Our target is the phage tail tube assembly chaperone from Pediococcus pentosaceus.

Target sequence: MAVKINAKILGINKPIEVKESNRNLKLAMKLQIKFAENSEIDSDDAMESITGLLEIEEATTEFISTVLRLNEKQQEELEDLDQEETGDLLQEVLSKLLHLDEAEDEDNGEPVKK

Starting antibody Fv, numbered sequentially along each chain: VH: EVQLQESGPGLVKPSETLSLTCTVSGFSLDSGSTSWVRQPPGKGLEWLGVMLRSGKVYYNSVFKSRLTISKDNSKNQVSLKLSSVTAADTAVYYCARQSILILVILYWGQGTLVTVSS VL: DIVLTQSPDSLAVSLGERATINCRASESLFKHYLYLLHWFQQKPGQPPKLLIYRVSFRASGIPDRFSGSGSRTDFTLTISSLQAEDVAVYYCHQNKNGVYTFGGGTKVEIK

Predicted structure:
Amino acid sequence: MAVKINAKILGINKPIEVKESNRNLKLAMKLQIKFAENSEIDSDDAMESITGLLEIEEATTEFISTVLRLNEKQQEELEDLDQEETGDLLQEVLSKLLHLDEAEDEDNGEPVKK
Amino acid sequence: EVQLQESGPGLVKPSETLSLTCTVSGFSLDSGSTSWVRQPPGKGLEWLGVMLRSGKVYYNSVFKSRLTISKDNSKNQVSLKLSSVTAADTAVYYCARQSILILVILYWGQGTLVTVSS
Amino acid sequence: DIVLTQSPDSLAVSLGERATINCRASESLFKHYLYLLHWFQQKPGQPPKLLIYRVSFRASGIPDRFSGSGSRTDFTLTISSLQAEDVAVYYCHQNKNGVYTFGGGTKVEIK
């Protein structure tokens, strides 16, 4: 099974086919866990906040690059995006790969392997 | 399937401690966060606090001095204690659980009415 | 704590017409690439139900007449064609940091 990802923001005009492989699903879930861990960091601690931001930034760009199989030029395009643009692309990849915007099979709150 | 069930006394006397328990089934407590939310009759939702996966707790600053949220992983339960209650604490109390897939509250208990009255 | 201010407090809309609900946050809800603003629907005698998460993503089973938009501190829930079953109170909710909050609610009624 595969999903099609809109990555025009990276200069890629055709939708990228991303395989719903165990590897890709595992990568998506690991990223979600890292987001969950960082939501528990006290925002008043400057060192923890900076460390958390860096971890999220590195994990996010690594996830996108790996799942979309970006070449070096495309990775540079990704690094040049602002944070809102990166967030939009991230949500496009995650929502489609994990089927977060789909019907009844995803209402239990756990990753559903389909 | 995730289910949450609030339990506890429906009637509490003023100045005493309101004590509720949320039993979670379908998931372990450590796989997501659990919030307590209340709603006074005819009024809006008031978020009270959250038990995070790590066991860390955050409280609504208005209630922080009177609230204690705790967990018992062996029973898959999250508890709420609100001390020194008054009639203003009369409300429906919900427990609600975050989905780790979307990182937002998705599952709610049916709610339990707690009335503070002599 | 982050304050969420909803407007209007109540709204009467004819069947099939557009309903628009606003939510304003006391600070930006942007964190780690995401705007952490969500919408819940509550019908009488029921617990709240998630409609929209992260501004614009519909929860499972939510009809496409519900949509969300906004950024930073200003967010909107739109019901493009109000149905009878959409009569409810709507709440915005933020979970940016450990202390979460809800807006005051907007009651939507049939005109």

Every structure and binding effect here is predicted by computation, not measured in a laboratory.

## Mutant 1: VH S54Q + VL F30Y

We begin with VH S54, which hydrogen-bonds to target E40, and VL F30, which rests against target Q83 and E84. With both replaced, we get a far poorer predicted binder. The mutant cannot be placed reliably on the target, so we have no contacts to explain why. The starting design remains the incumbent.

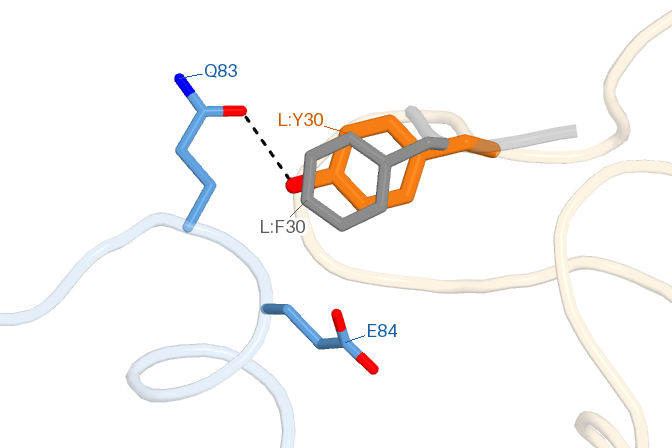
VL F30Y by target Q83 and E84, with the old side chain gray, the new one orange and target residues blue. Throughout, dashed lines are the polar contacts of just the one model drawn; the text goes by what most predictions agree on, which may be fewer bonds.

## Mutant 2: VH L52W + V104A

VH L52, in CDR-H2, lies against target E40, while VH V104 has no stable contact. This pair comes out ahead in the prediction and becomes the incumbent. The tryptophan reaches both target E40 and I41, and the alanine makes no lasting contact. As the binder shifts, CDR-H3 picks up packing on target Q32, A36 and E104. The broad ring may cover this loop better, though we cannot separate the two replacements.

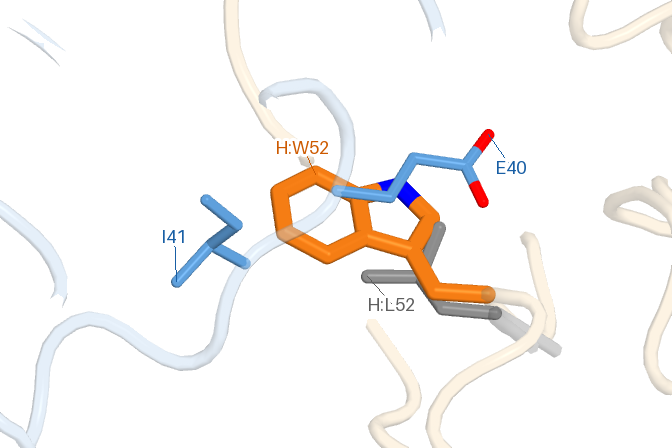
VH L52W with target E40 and I41, the old binder overlaid on the new pose.

## Mutant 3: VH I102W + VL F57Y

VH I102 touches target E104, and VL F57, in CDR-L2, sits on the target helix bearing Q91, L94 and S95. The modelled interaction gets weaker. The tyrosine hydrogen-bonds to target Q91 and reaches target L100 but leaves L94, while the tryptophan finds no steady partner. Apparently the added hydrogen bonds do not repay the lost packing.

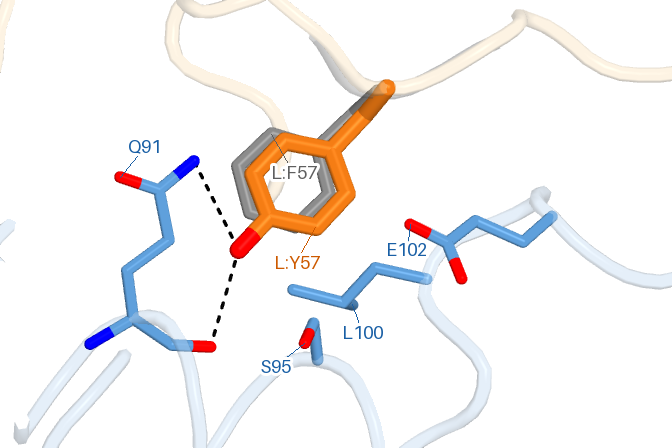
VL F57Y with target Q91, S95, L100 and E102, the old binder overlaid on the new pose.

## Mutant 4: VL Y33I + S60A

VL Y33, in CDR-L1, spans target F35, I56, E57, T60, Q83, T86 and G87, and VL S60 touches target D101. This mutant is expected to be a weaker binder. Isoleucine reaches target L90 but gives up E57, T86 and G87, and the alanine loses target D101. A branched side chain probably fills this wide site less well than a ring, although either replacement could be responsible.

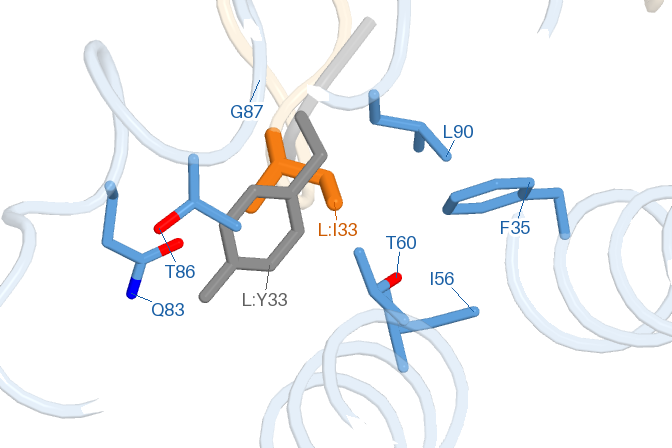
VL Y33I among target F35, I56, T60, Q83, T86, G87 and L90.

## Mutant 5: VH L101K + VL Y33F

VH L101, in CDR-H3, leans on target Q32 and I33, and VL Y33 occupies the site we just saw. The result falls behind in the prediction. Phenylalanine keeps all the tyrosine's partners except target F35. Lysine abandons target Q32 and I33 for E106, and several contacts around target L100 to E104 disappear. Losing leucine's hydrophobic packing is a plausible cost, but the missing hydroxyl may matter too.

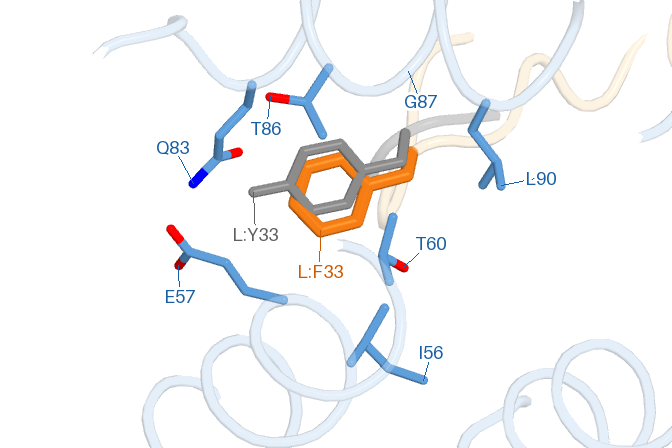
VL Y33F among target I56, E57, T60, Q83, T86, G87 and L90.

## Mutant 6: VH I100L

VH I100, also in CDR-H3, contacts target A36 and E40. Its isomer gives a better predicted binder, and this is our new incumbent. Leucine keeps target E40 but not A36, and VH I102 loses target E104 as the pose adjusts, so the contacts do not explain the gain. Perhaps moving the branch away from the backbone lets the loop sit more comfortably.

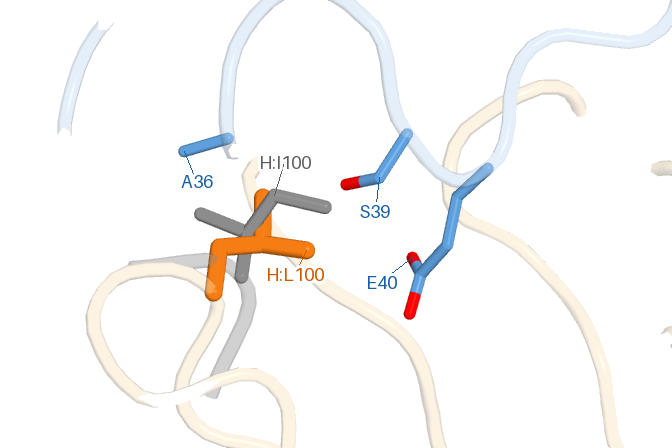
VH I100L beside target A36, S39 and E40.

## Mutant 7: VH S54D + L101R

VH S54 now only grazes target E40 and D42, while VH L101 packs against target Q32 and hydrogen-bonds to it through the backbone. The modelled interaction becomes much weaker. Arginine keeps that bond, reaches target L98 and H99, and forms a salt bridge with target E102. The aspartate has no stable partner, however, and VH S33, W52 and R53 lose contacts with target E40, I41 and A36, respectively. A negative charge beside this acidic loop may be repelled, and the arginine may also pull the binder out of position.

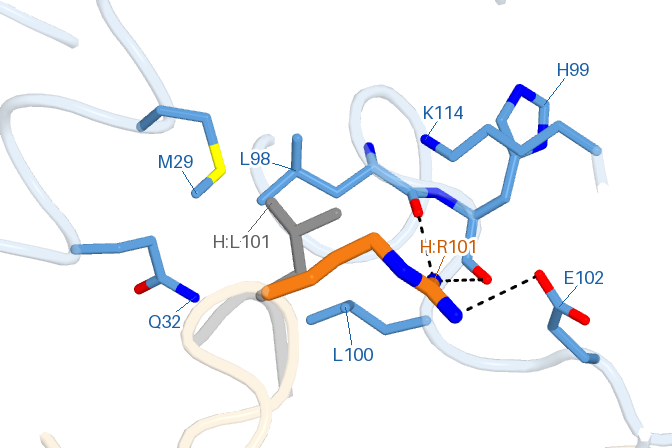
VH L101R with target Q32, L98, H99 and E102, the old binder overlaid on the new pose.

## Mutant 8: VL L34M

VL L34, in CDR-L1, rests on target F35. With methionine there, we have a poorer predicted binder. The contact with target F35 survives, but the pose moves, VH R53 and L100 stop packing on target E40, and VH R53 loses a hydrogen bond to the backbone of target E37. The longer, more flexible side chain seems to seat the whole Fv differently.

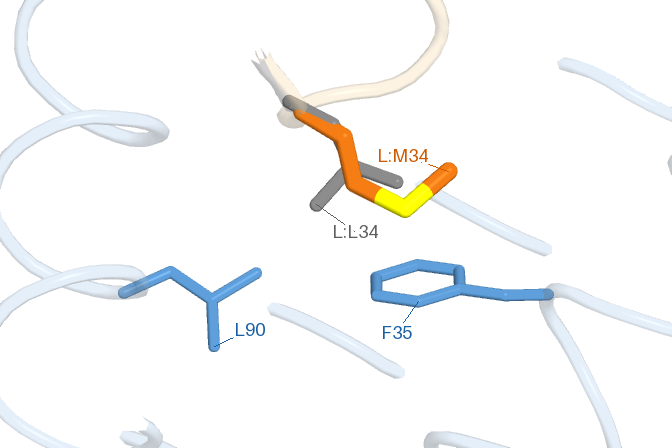
VL L34M near target F35 and L90.

## Mutant 9: VH S54D + Y58K + VL Y35R

VH S54 brushes target E40 and D42, VH Y58 has no regular partner, and VL Y35 lightly touches target E84 and D88. Together, the replacements come out behind in the prediction. Lysine pairs with target D42, arginine hydrogen-bonds to target Q91, and aspartate again makes no lasting contact. Around target E40, VH R53 gains a salt bridge while VH Q98 and L100 let go. That rearrangement may outweigh the new bonds.

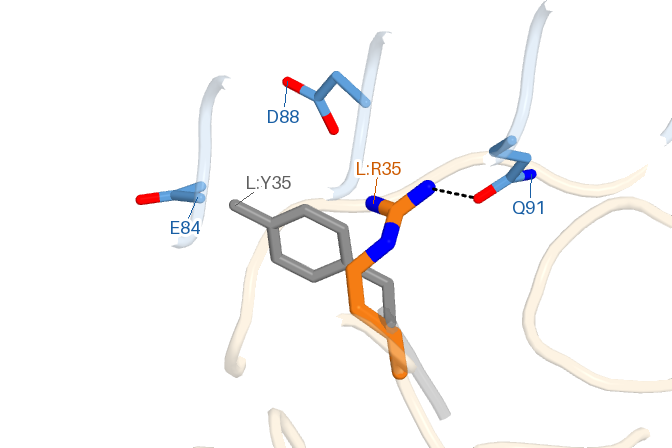
VL Y35R with target E84, D88 and Q91.

## Mutant 10: VH R53G + VL Y35W + S60L

VH R53 hydrogen-bonds to the backbone of target A36, E37 and S39 and lies against E40. VL Y35 skims target E84 and D88, and VL S60 now has no steady contact. We expect a much weaker binder from this combination. Tryptophan packs on target E84 and hydrogen-bonds to D88, and leucine just reaches the target's acidic tail. Glycine retains none of the arginine's contacts, and VH S33 and Q98 also release target E40. The collapse of this network is the likeliest cause.

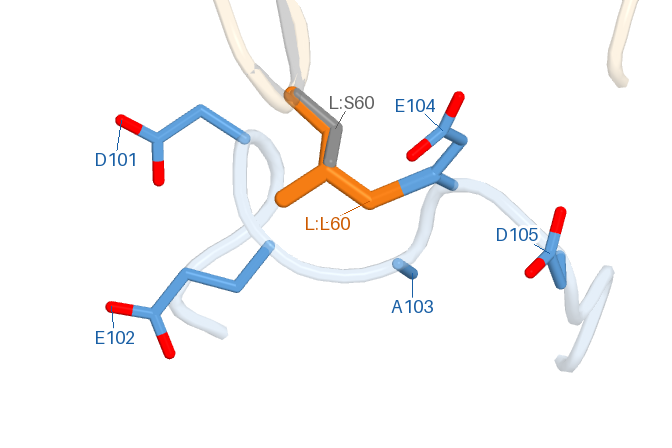
VL S60L near target D101 to D105, the old binder overlaid on the new pose.

## Mutant 11: VL H32N + Y35R + F57I

VL H32 contacts target L53, VL Y35 sits at the edge of target E84 and D88, and VL F57 covers target L94, S95, L98 and H99. The modelled interaction gets stronger, and this mutant takes over as incumbent. Arginine now forms a salt bridge with target D88, which it did not in mutant 9. Isoleucine keeps target S95 and L98, and asparagine makes only glancing contacts. The charge pairing is an attractive explanation, but the credit belongs to all three together.

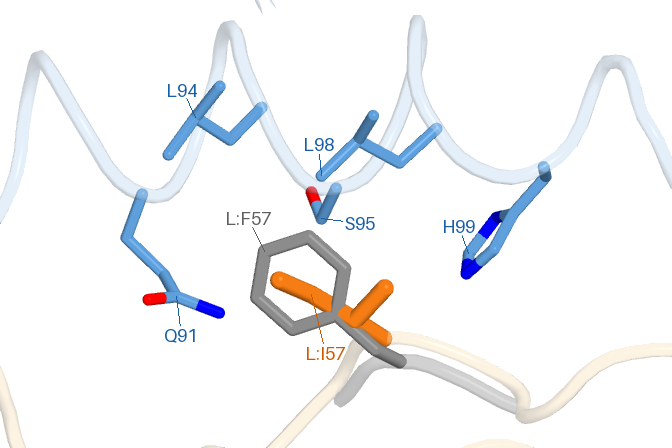
VL F57I with target Q91, L94, S95, L98 and H99.

## Mutant 12: VL V99P

VL V99, in CDR-L3, has no persistent contact with the target. Proline here makes a poorer predicted binder. It has no such contact either, yet the pose shifts. Despite gains elsewhere, hydrogen bonds break between VH S33 and target E40, VH R53 and target A36, and VL R54 and target Q32. Proline's constrained backbone may disturb the neighbouring loops.

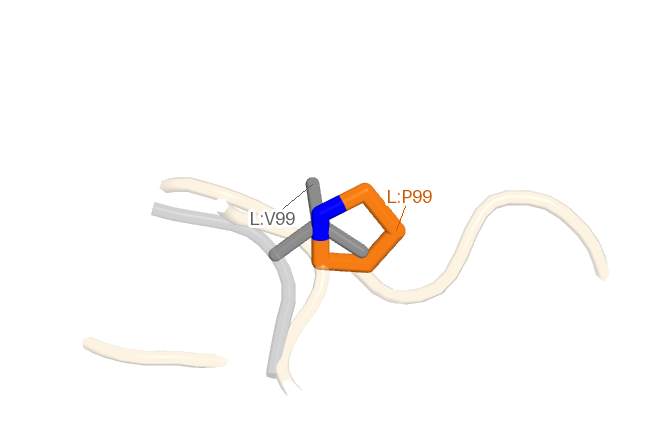
VL V99P, the old binder overlaid on the new pose, with no target residue close enough to draw.

## Mutant 13: VH L100I + VL V55Y + I57Y

VH L100 currently packs against target A36 and E40, VL V55 grazes target Q91, and VL I57 meets target S95 and L98. The mutant comes out far behind in the prediction. Isoleucine only brushes target A36. Both tyrosines press on target Q91, and VL R54 loses its backbone hydrogen bond to that residue. Two rings may crowd this helix, and we have also undone the helpful replacement from mutant 6.

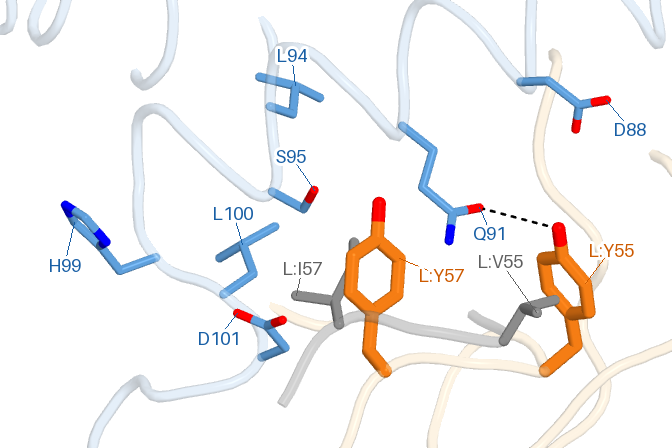
VL V55Y + I57Y with target D88, Q91, L94, S95, H99 and L100.

## Mutant 14: VH D30N

VH D30, in CDR-H1, has no stable target contact. Removing its charge leaves the modelled interaction essentially unchanged, and the incumbent stays. Asparagine finds no partner either, so the position is probably too remote for this change to matter.

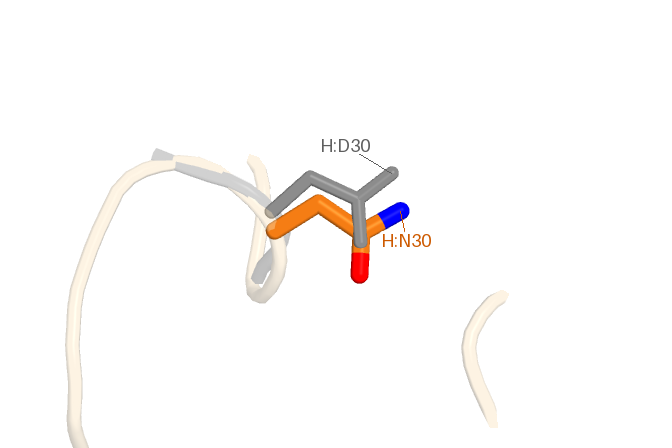
VH D30N, with no target residue close enough to draw.

## Mutant 15: VH Y58K + L101R

VH Y58 has no steady partner, while VH L101 packs on target Q32 and I33 and hydrogen-bonds to Q32 through its backbone. This design is expected to be a weaker binder. Lysine again pairs with target D42, but arginine makes only faint contacts, and the three hydrogen bonds lost in mutant 12 go too. The salt bridge appears insufficient to compensate.

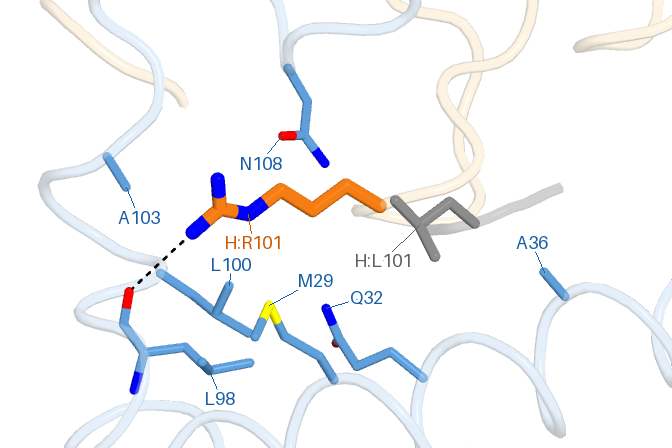
VH L101R with target M29, Q32, A36, L98 and L100.

## Mutant 16: VH G32M + L101R

VH G32, in CDR-H1, just touches target E40, and VH L101 holds target Q32 and I33 as before. We again obtain a poorer predicted binder. Methionine makes no lasting contact. Arginine keeps the backbone bond to target Q32 and adds a hydrogen bond to the backbone of target E104, but loses leucine's packing. That loss recurs with every positive residue at VH 101, suggesting a shared cause, though each came with another replacement.

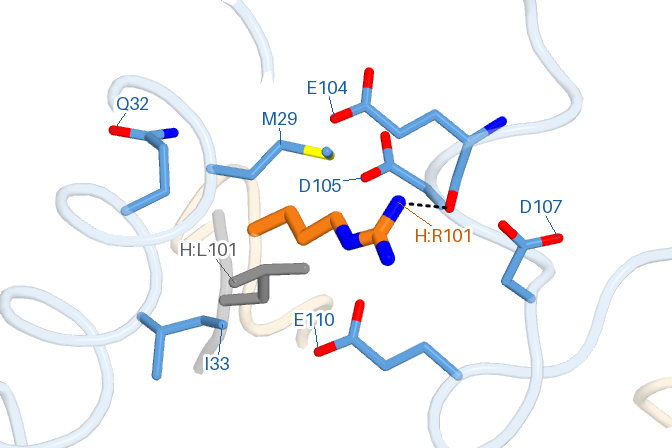
VH L101R with target Q32, I33, E104 and D105.

## What the predictions favor

Our best design is mutant 11, a far better predicted binder than the start. It carries VH L52W + I100L + V104A and VL H32N + Y35R + F57I.

Its sequence: VH: EVQLQESGPGLVKPSETLSLTCTVSGFSLDSGSTSWVRQPPGKGLEWLGVMWRSGKVYYNSVFKSRLTISKDNSKNQVSLKLSSVTAADTAVYYCARQSLLILAILYWGQGTLVTVSS VL: DIVLTQSPDSLAVSLGERATINCRASESLFKNYLRLLHWFQQKPGQPPKLLIYRVSIRASGIPDRFSGSGSRTDFTLTISSLQAEDVAVYYCHQNKNGVYTFGGGTKVEIK

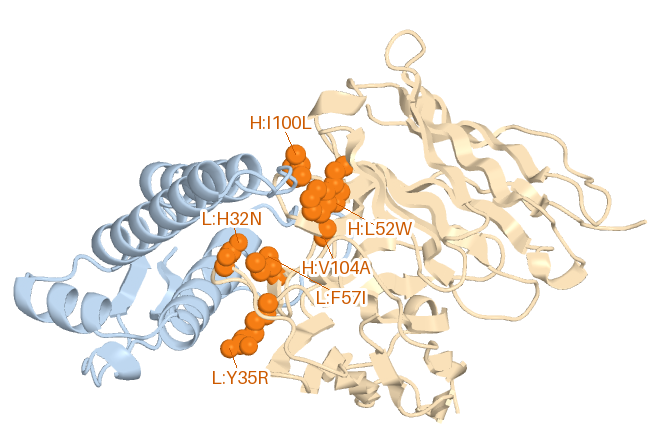
The final complex, with the target pale blue, the binder pale orange and side chains that differ from the start as orange spheres.

On the VH side, the predictions favor surrounding target E40 with hydrogen-bonding partners at S33 and Q98, a salt bridge from R53, and packing from W52 and L100. VH K56 pairs with target D42. Leucine at VH 100 is the one gain shown in isolation, and leucine at VH 101 appears to suit target Q32 and I33.

On the VL side, they favor rings at F30 and Y33, with the tyrosine bridging several target helices, and leucine at VL 34 against target F35. The best combination places arginine at VL 35 opposite target D88 and a compact hydrophobic residue at VL 57 against target S95 and L98. VL R54, S56 and R58 supply hydrogen bonds, collectively reaching target Q32, Q91 and H99.

The predictions disfavor methionine at VL 34 and proline at VL 99. On the less certain evidence of combined replacements, they also warn against removing VH R53, aspartate or glutamine at VH 54, positive charge at VH 101, and tyrosine at VL 57. Although this target is acidic, a new salt bridge does not guarantee a better predicted binder when existing packing and hydrogen bonds are lost.